User: The target is a DUF4031 domain-containing protein: MAVYVDDMRAPYGRMVMCHMLADTDQELHAMAARIGVARRWHQKAGTPHSHYDICLSKRMKAVAAGAVEIGRPDVAALIQRKRAATANDGEA

The starting nanobody, numbered sequentially, is: EVQLVESGGGLVQPGRSLTLSCAASGFTVSDYAMGWYRQAPGKQRELVAAIFLTVTFYADSVKGRFTISRDNAKNSIYLQMNSLRPEDTALYYCAAMDDEREIMYWGQGTQVTVSS

Predicted starting complex, target first:
Amino acid sequence: MAVYVDDMRAPYGRMVMCHMLADTDQELHAMAARIGVARRWHQKAGTPHSHYDICLSKRMKAVAAGAVEIGRPDVAALIQRKRAATANDGEA
Amino acid sequence: EVQLVESGGGLVQPGRSLTLSCAASGFTVSDYAMGWYRQAPGKQRELVAAIFLTVTFYADSVKGRFTISRDNAKNSIYLQMNSLRPEDTALYYCAAMDDEREIMYWGQGTQVTVSS
Repeated sequence: MAVYVDDMRAPYGRMVMCHMLADTDQELHAMAARIGVARRWHQKAGTPHSHYDICLSKRMKAVAAGAVEIGRPDVAALIQRKRAATANDGEA
Repeated sequence: EVQLVESGGGLVQPGRSLTLSCAASGFTVSDYAMGWYRQAPGKQRELVAAIFLTVTFYADSVKGRFTISRDNAKNSIYLQMNSLRPEDTALYYCAAMDDEREIMYWGQGTQVTVSS
């Protein structure tokens, strides 16, 4: 399990979005391609906060394809794990 | 050609149950994420429940009380509403989510009124 989706939010109008994250950007982009999410929705590339903003229908497709539903504490733990991995690989 | 027709709405007392139905034509319901939305007077339309394949989603306000389901043979989705409350009063819409075209198809809505 390398791709994650967090809780749905209630942004503007009737659009409800969540974040899709992964252990690596490669895994993140592979799932995005699989479920048909355009690259423009990719935010914060190359950082521990790298993610896509996805709508409900895409979130459901990601879960059907094996993405793991996570809550806020799990998102925080993932980001800290990715931040630690970046520090060990040296400075960018 | 795409049509969604809701039925099953009505006036019910608090604590009672109601089943909404949505019959689809012009597309296959199992190919799309399908959902129920509701709109109370003076409020924005809100998501109630959604279904795609075996994956379901529920608004927090209805979890444990409402159940969405799909019958592929009848090309239909349903919303079983148990333990109804006055705050569930709204016009309920069936929706099909065409996320590739980034559009939503809507039915005409069916009224649910929960009152003493």

Model: Nothing here has been made or measured; all structures and binding outcomes are predictions.

User: Does F52Y/L53M/F57Y/D99I send predicted binding up, down, or leave it flat?

Model: Down, sharply. In the starting design, our first reference, binder F52 and F57 lie against target residues including M60 and L56, while binder L53 only grazes the surface. Binder D99 forms salt bridges with target K58 and K61, which isoleucine cannot do. The variant has no reliable pose, so the cause is uncertain.

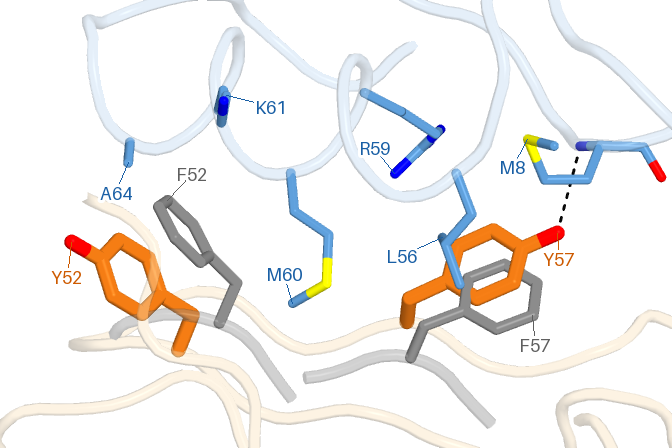
F57Y and F52Y near target M8, L56 and M60, with old side chains gray, new ones orange and target residues blue. Here and below, any dashes link polar atoms that lie close in one sampled model; only those that persist from model to model count as bonds in the text.

User: Does M97E/E102Y make a better or a worse predicted binder?

Model: A better one, and it becomes the reference. In CDR3, M97 simply rests against target L56 and S57, whereas E97 hydrogen-bonds to the backbone of both. They begin a helix, where exposed amide groups probably suit a carboxylate. Binder Y102 trades a salt bridge with target R40 for packing on M15 and W41 and a hydrogen bond to W41. Either mutation could supply the gain.

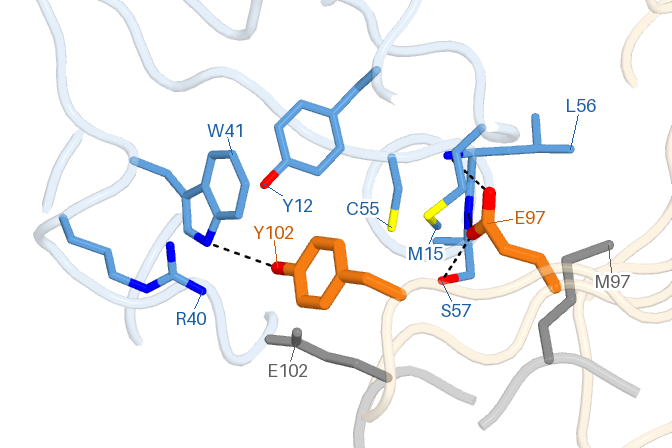
M97E and E102Y with target M15, R40, W41, L56 and S57.

User: Is A33Y/T56F/D99F/Y102F a predicted upgrade?

Model: No, a large downgrade, with no dependable pose. Binder A33 sits against target L56 and S57, where tyrosine may not fit, while binder T56 is peripheral. The CDR3 phenylalanines also lack the groups that bond to target S57, K58 and W41.

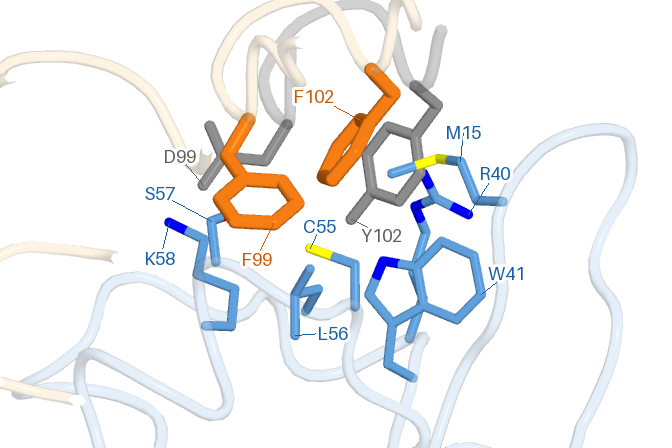
Y102F and D99F laid onto the reference pose, near target W41, S57 and K58.

User: Up, down, or flat: what is expected of binding with F57M/D99E?

Model: Flat, so the reference stays. In CDR2, M57 gives up target M8 but reaches M60 and V63. Binder E99 keeps the hydrogen bond to target S57 and touches C55, but loses the K58 salt bridge. These exchanges may cancel.

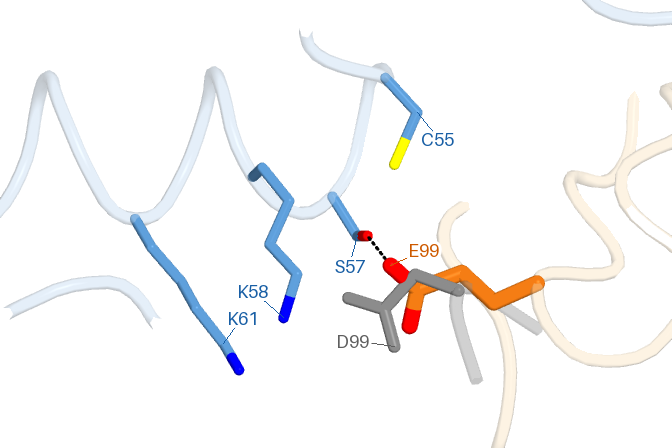
D99E with target C55, S57 and K58.

User: Is the modelled binder better or worse with F57S/Y102L/M104V?

Model: Better, and all three carry forward. Binder S57 replaces packing on target M8 and R59 with a hydrogen bond to E69. Binder L102 leaves target W41 but holds M15. Binder V104 also keeps that contact and adds a backbone-to-backbone hydrogen bond with target R14, while binder I103 and W106 gain target R14 and V16, respectively. The smaller side chains may let CDR3 settle along this target strand.

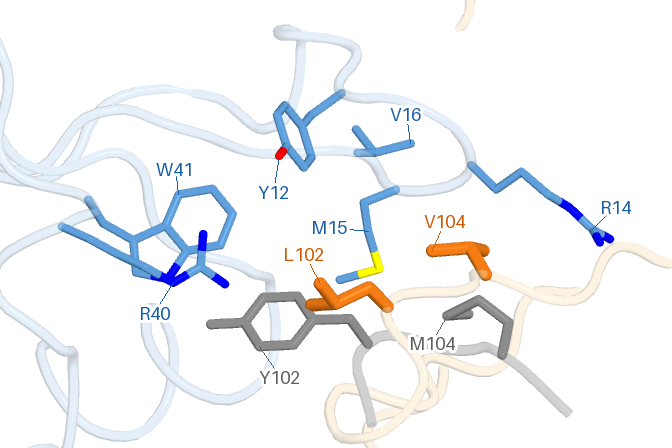
Y102L and M104V with target R14, M15, V16 and W41.

User: Do the predictions make D98V/V104Y an upgrade?

Model: No, a steep downgrade. Binder position 98 has little target contact either way. Binder Y104 reaches the backbone of target V16 and L56, but the R14 backbone bond disappears, as does the bond from binder D99 to target S57. The large ring may displace the loop.

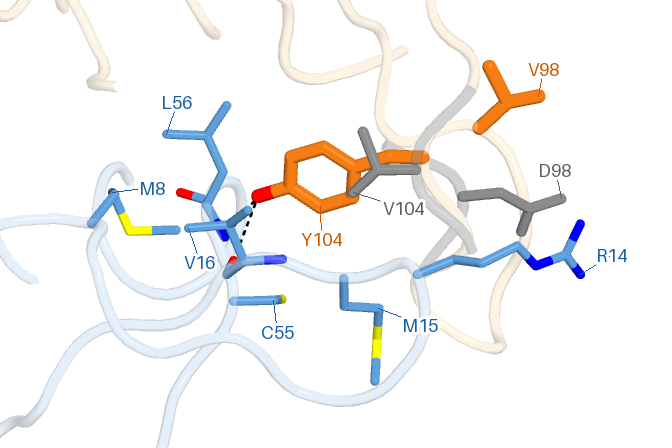
V104Y and D98V with target R14, M15, V16 and L56.

User: Which way does F52I/V55P/E97A/L102Y move predicted binding?

Model: Far down, and the variant cannot be placed confidently. Alanine removes the binder carboxylate that holds the backbone of target L56 and S57, and both CDR2 mutations alter residues covering target M60. Binder Y102 features in an earlier reference, so it seems the least likely culprit.

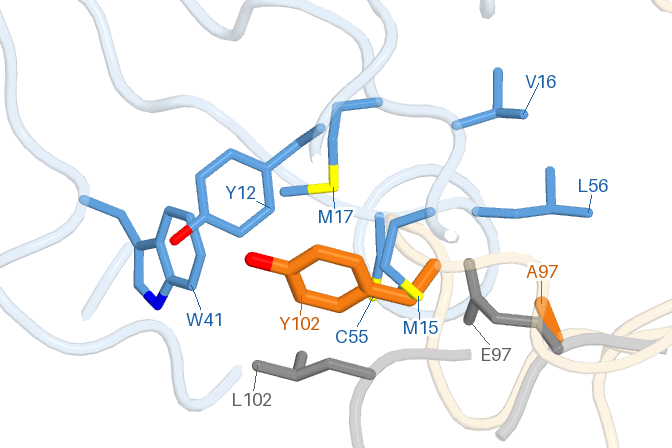
E97A and L102Y laid onto the reference pose, near target M15, W41 and L56.

User: Should I expect a better or a worse binder from A33T/S57G?

Model: A much worse one is predicted. In CDR1, T33 touches target L56 and S57 just as alanine does, while binder G57 loses the hydrogen bond to target E69. Crowding by threonine or a looser CDR2 might matter, but the contacts hardly explain so large a drop.

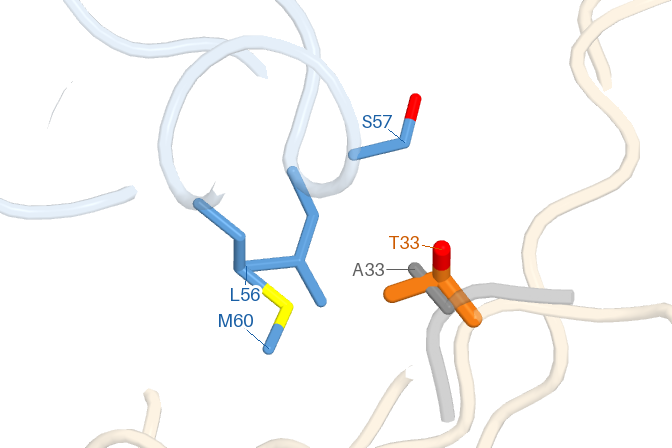
A33T with target L56, S57 and M60.

User: Is S57D/D99E a computed upgrade?

Model: No, a large downgrade, despite new salt bridges from binder D57 to target R9 and R59 and from binder E99 to target K58 and K61. D57 puts a negative charge beside target E69, formerly serine's partner, and binder V104 loses its backbone bond to target R14. Those costs plausibly outweigh the new pairings.

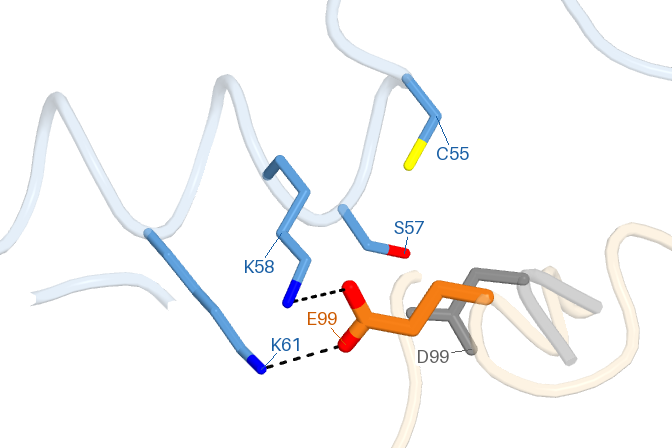
D99E with target S57, K58 and K61.

User: Is modelled binding up, down, or flat with Y32N/F52Y/D99E/I103V?

Model: Up, making this the reference. Binder E99 retains aspartate's hydrogen bond to target S57, and adds packing on C55 and a salt bridge with K58. Binder Y52 still covers target S57, M60 and K61, binder V103 still meets target R14, and binder position 32 makes no lasting contact. Glutamate's extra reach may help, but its effect is not isolated.

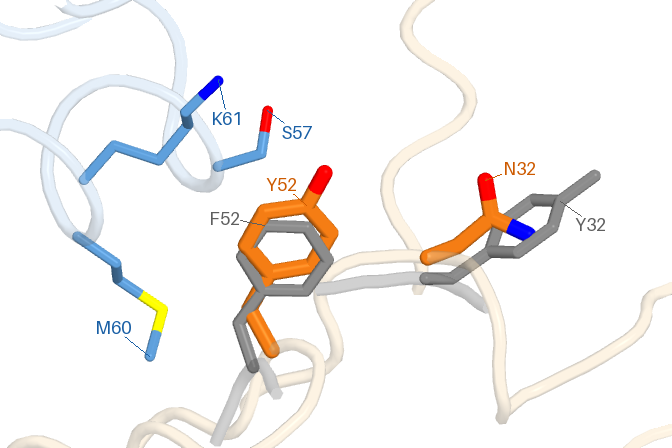
F52Y and Y32N, shown with target S57, M60 and K61.

User: Does E99D/V104L give a better or a worse binder in the predictions?

Model: A worse one. Binder D99 keeps its bond to target S57 but loses C55 and K58. Binder L104 preserves the backbone bond with target R14, yet its packing shifts from M15 to V16. Either change could be responsible.

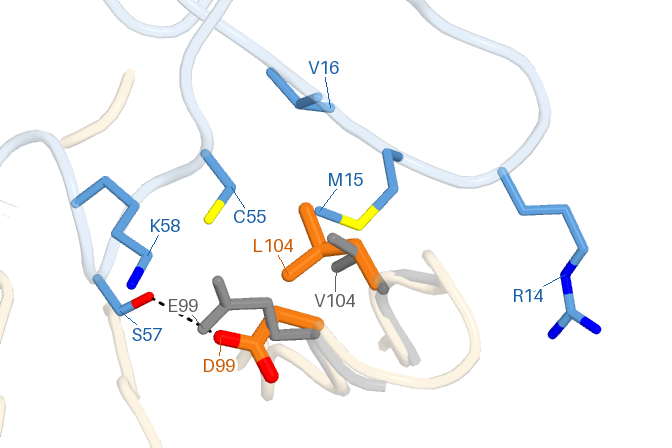
V104L and E99D with target M15, V16, C55 and K58.

User: Is I51F/E97L/L102I/Y105L expected to be an upgrade?

Model: No, a severe downgrade, without a trustworthy pose. Binder I51 and Y105 only brush the target in the reference, and L102 rests on target M15. Leucine at binder position 97 cannot reproduce glutamate's hydrogen bonds, a plausible cause among the four.

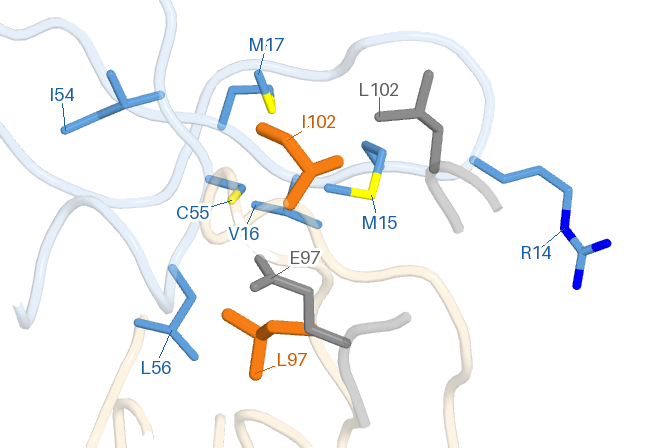
E97L and L102I laid onto the reference pose, near target M15, C55 and L56.

User: Up, down, or flat for predicted binding with Y52F/L102E/V103P/V104M?

Model: Down, by a lot. Binder F52 keeps tyrosine's contacts, but E102 and P103 let go of target M15 and R14. Binder M104 loses the backbone bond and moves to target V16. A charge and a proline together probably pull this stretch away from the strand.

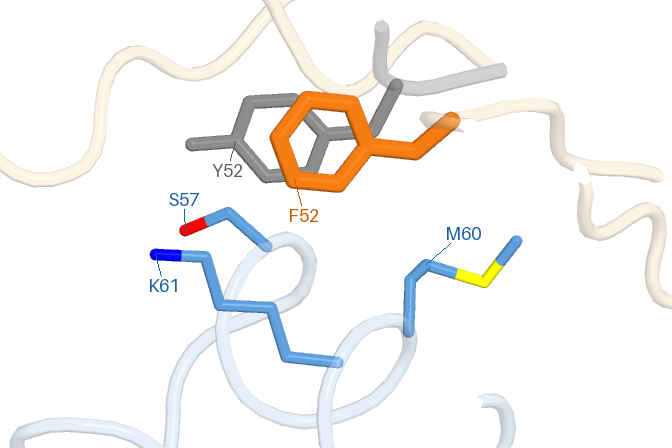
Y52F with target S57, M60 and K61.

User: Is the binder predicted to be better or worse with A50V/Y52I/V103L?

Model: Much worse, and its position on the target is uncertain. In the reference, binder A50 tucks against target L56 and M60, binder Y52 lies along that helix, and binder V103 meets target R14. Branched side chains at binder positions 50 and 52 may fit the helix poorly.

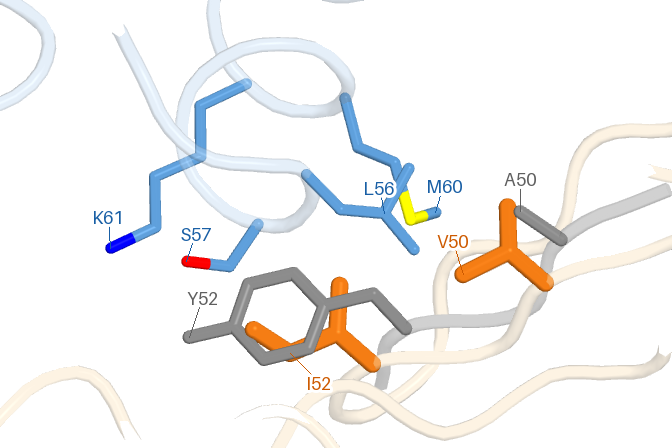
Y52I and A50V with target L56, S57, M60 and K61.

User: Is Y52F/T54D/L102E/V104M a predicted upgrade?

Model: No, a large downgrade. Binder F52 packs as before, and position 54 stays off the target. Here binder E102 still touches target M15, while binder M104 loses that contact but keeps its backbone bond. Poorer hydrophobic cover of M15 may contribute, though these modest changes leave the size of the drop unexplained.

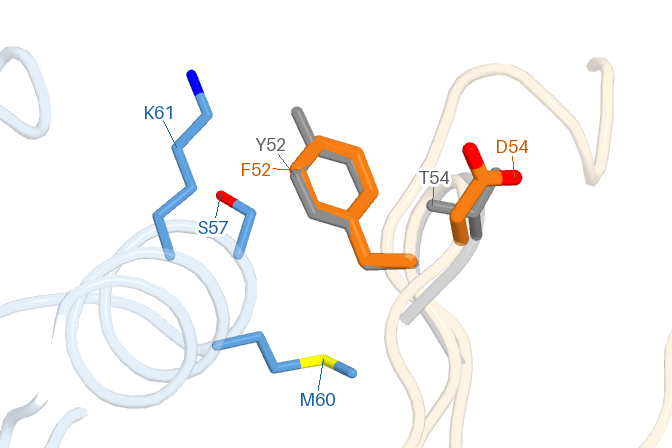
Y52F and T54D, shown with target S57, M60 and K61.

User: Is computed binding up, down, or flat with T54D/S57M/L102G/V104Y?

Model: Far down. Binder D54 makes no stable contact. Binder S57 only skims target M60 in this reference, whereas methionine packs against R59, M60 and V63. Binder Y104 keeps the target R14 bond and adds bonds to the V16 and L56 backbone. However, binder G102 nearly abandons target M15, and that loss or added flexibility may outweigh the gains.

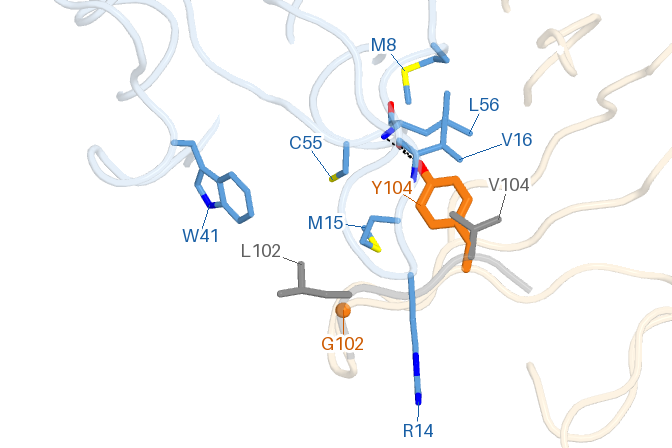
V104Y and L102G with target R14, M15, V16 and L56.

User: Which design is best overall?

Model: Y32N/F52Y/F57S/M97E/D99E/E102L/I103V/M104V is predicted to bind far better than the start, with a confidently modelled interface: EVQLVESGGGLVQPGRSLTLSCAASGFTVSDNAMGWYRQAPGKQRELVAAIYLTVTSYADSVKGRFTISRDNAKNSIYLQMNSLRPEDTALYYCAAEDEERLVVYWGQGTQVTVSS

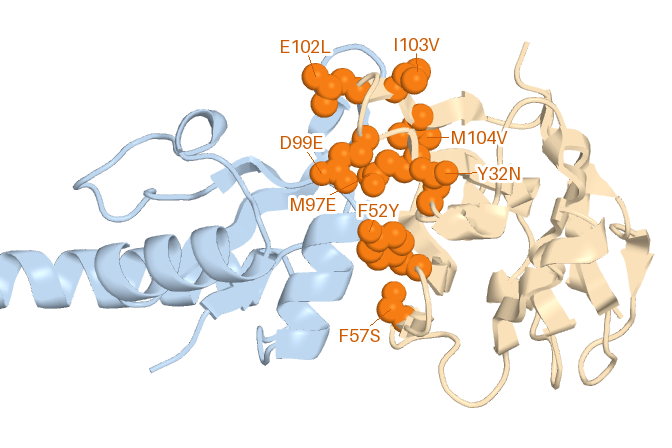
The final complex, with the target pale blue, the binder pale orange and the mutated side chains as orange spheres.

User: What does this target want from a binder?

Model: At the target helix, the predictions favor binder E97 bonding to the L56 and S57 backbone, and binder E99 reaching target S57 and K58. Small residues at binder positions 33 and 50 and an aromatic ring at 52 complete that face. Along target R14 to V16, they favor compact hydrophobic side chains, binder L102, V103 and V104, with a backbone bond from V104 and support from framework W106.

They disfavor variants that remove the carboxylate at binder position 97, enlarge 33, 50 or 104, replace L102 with glutamate or glycine, or put an acid beside target E69. Because the mutations come in groups, these preferences remain inferences.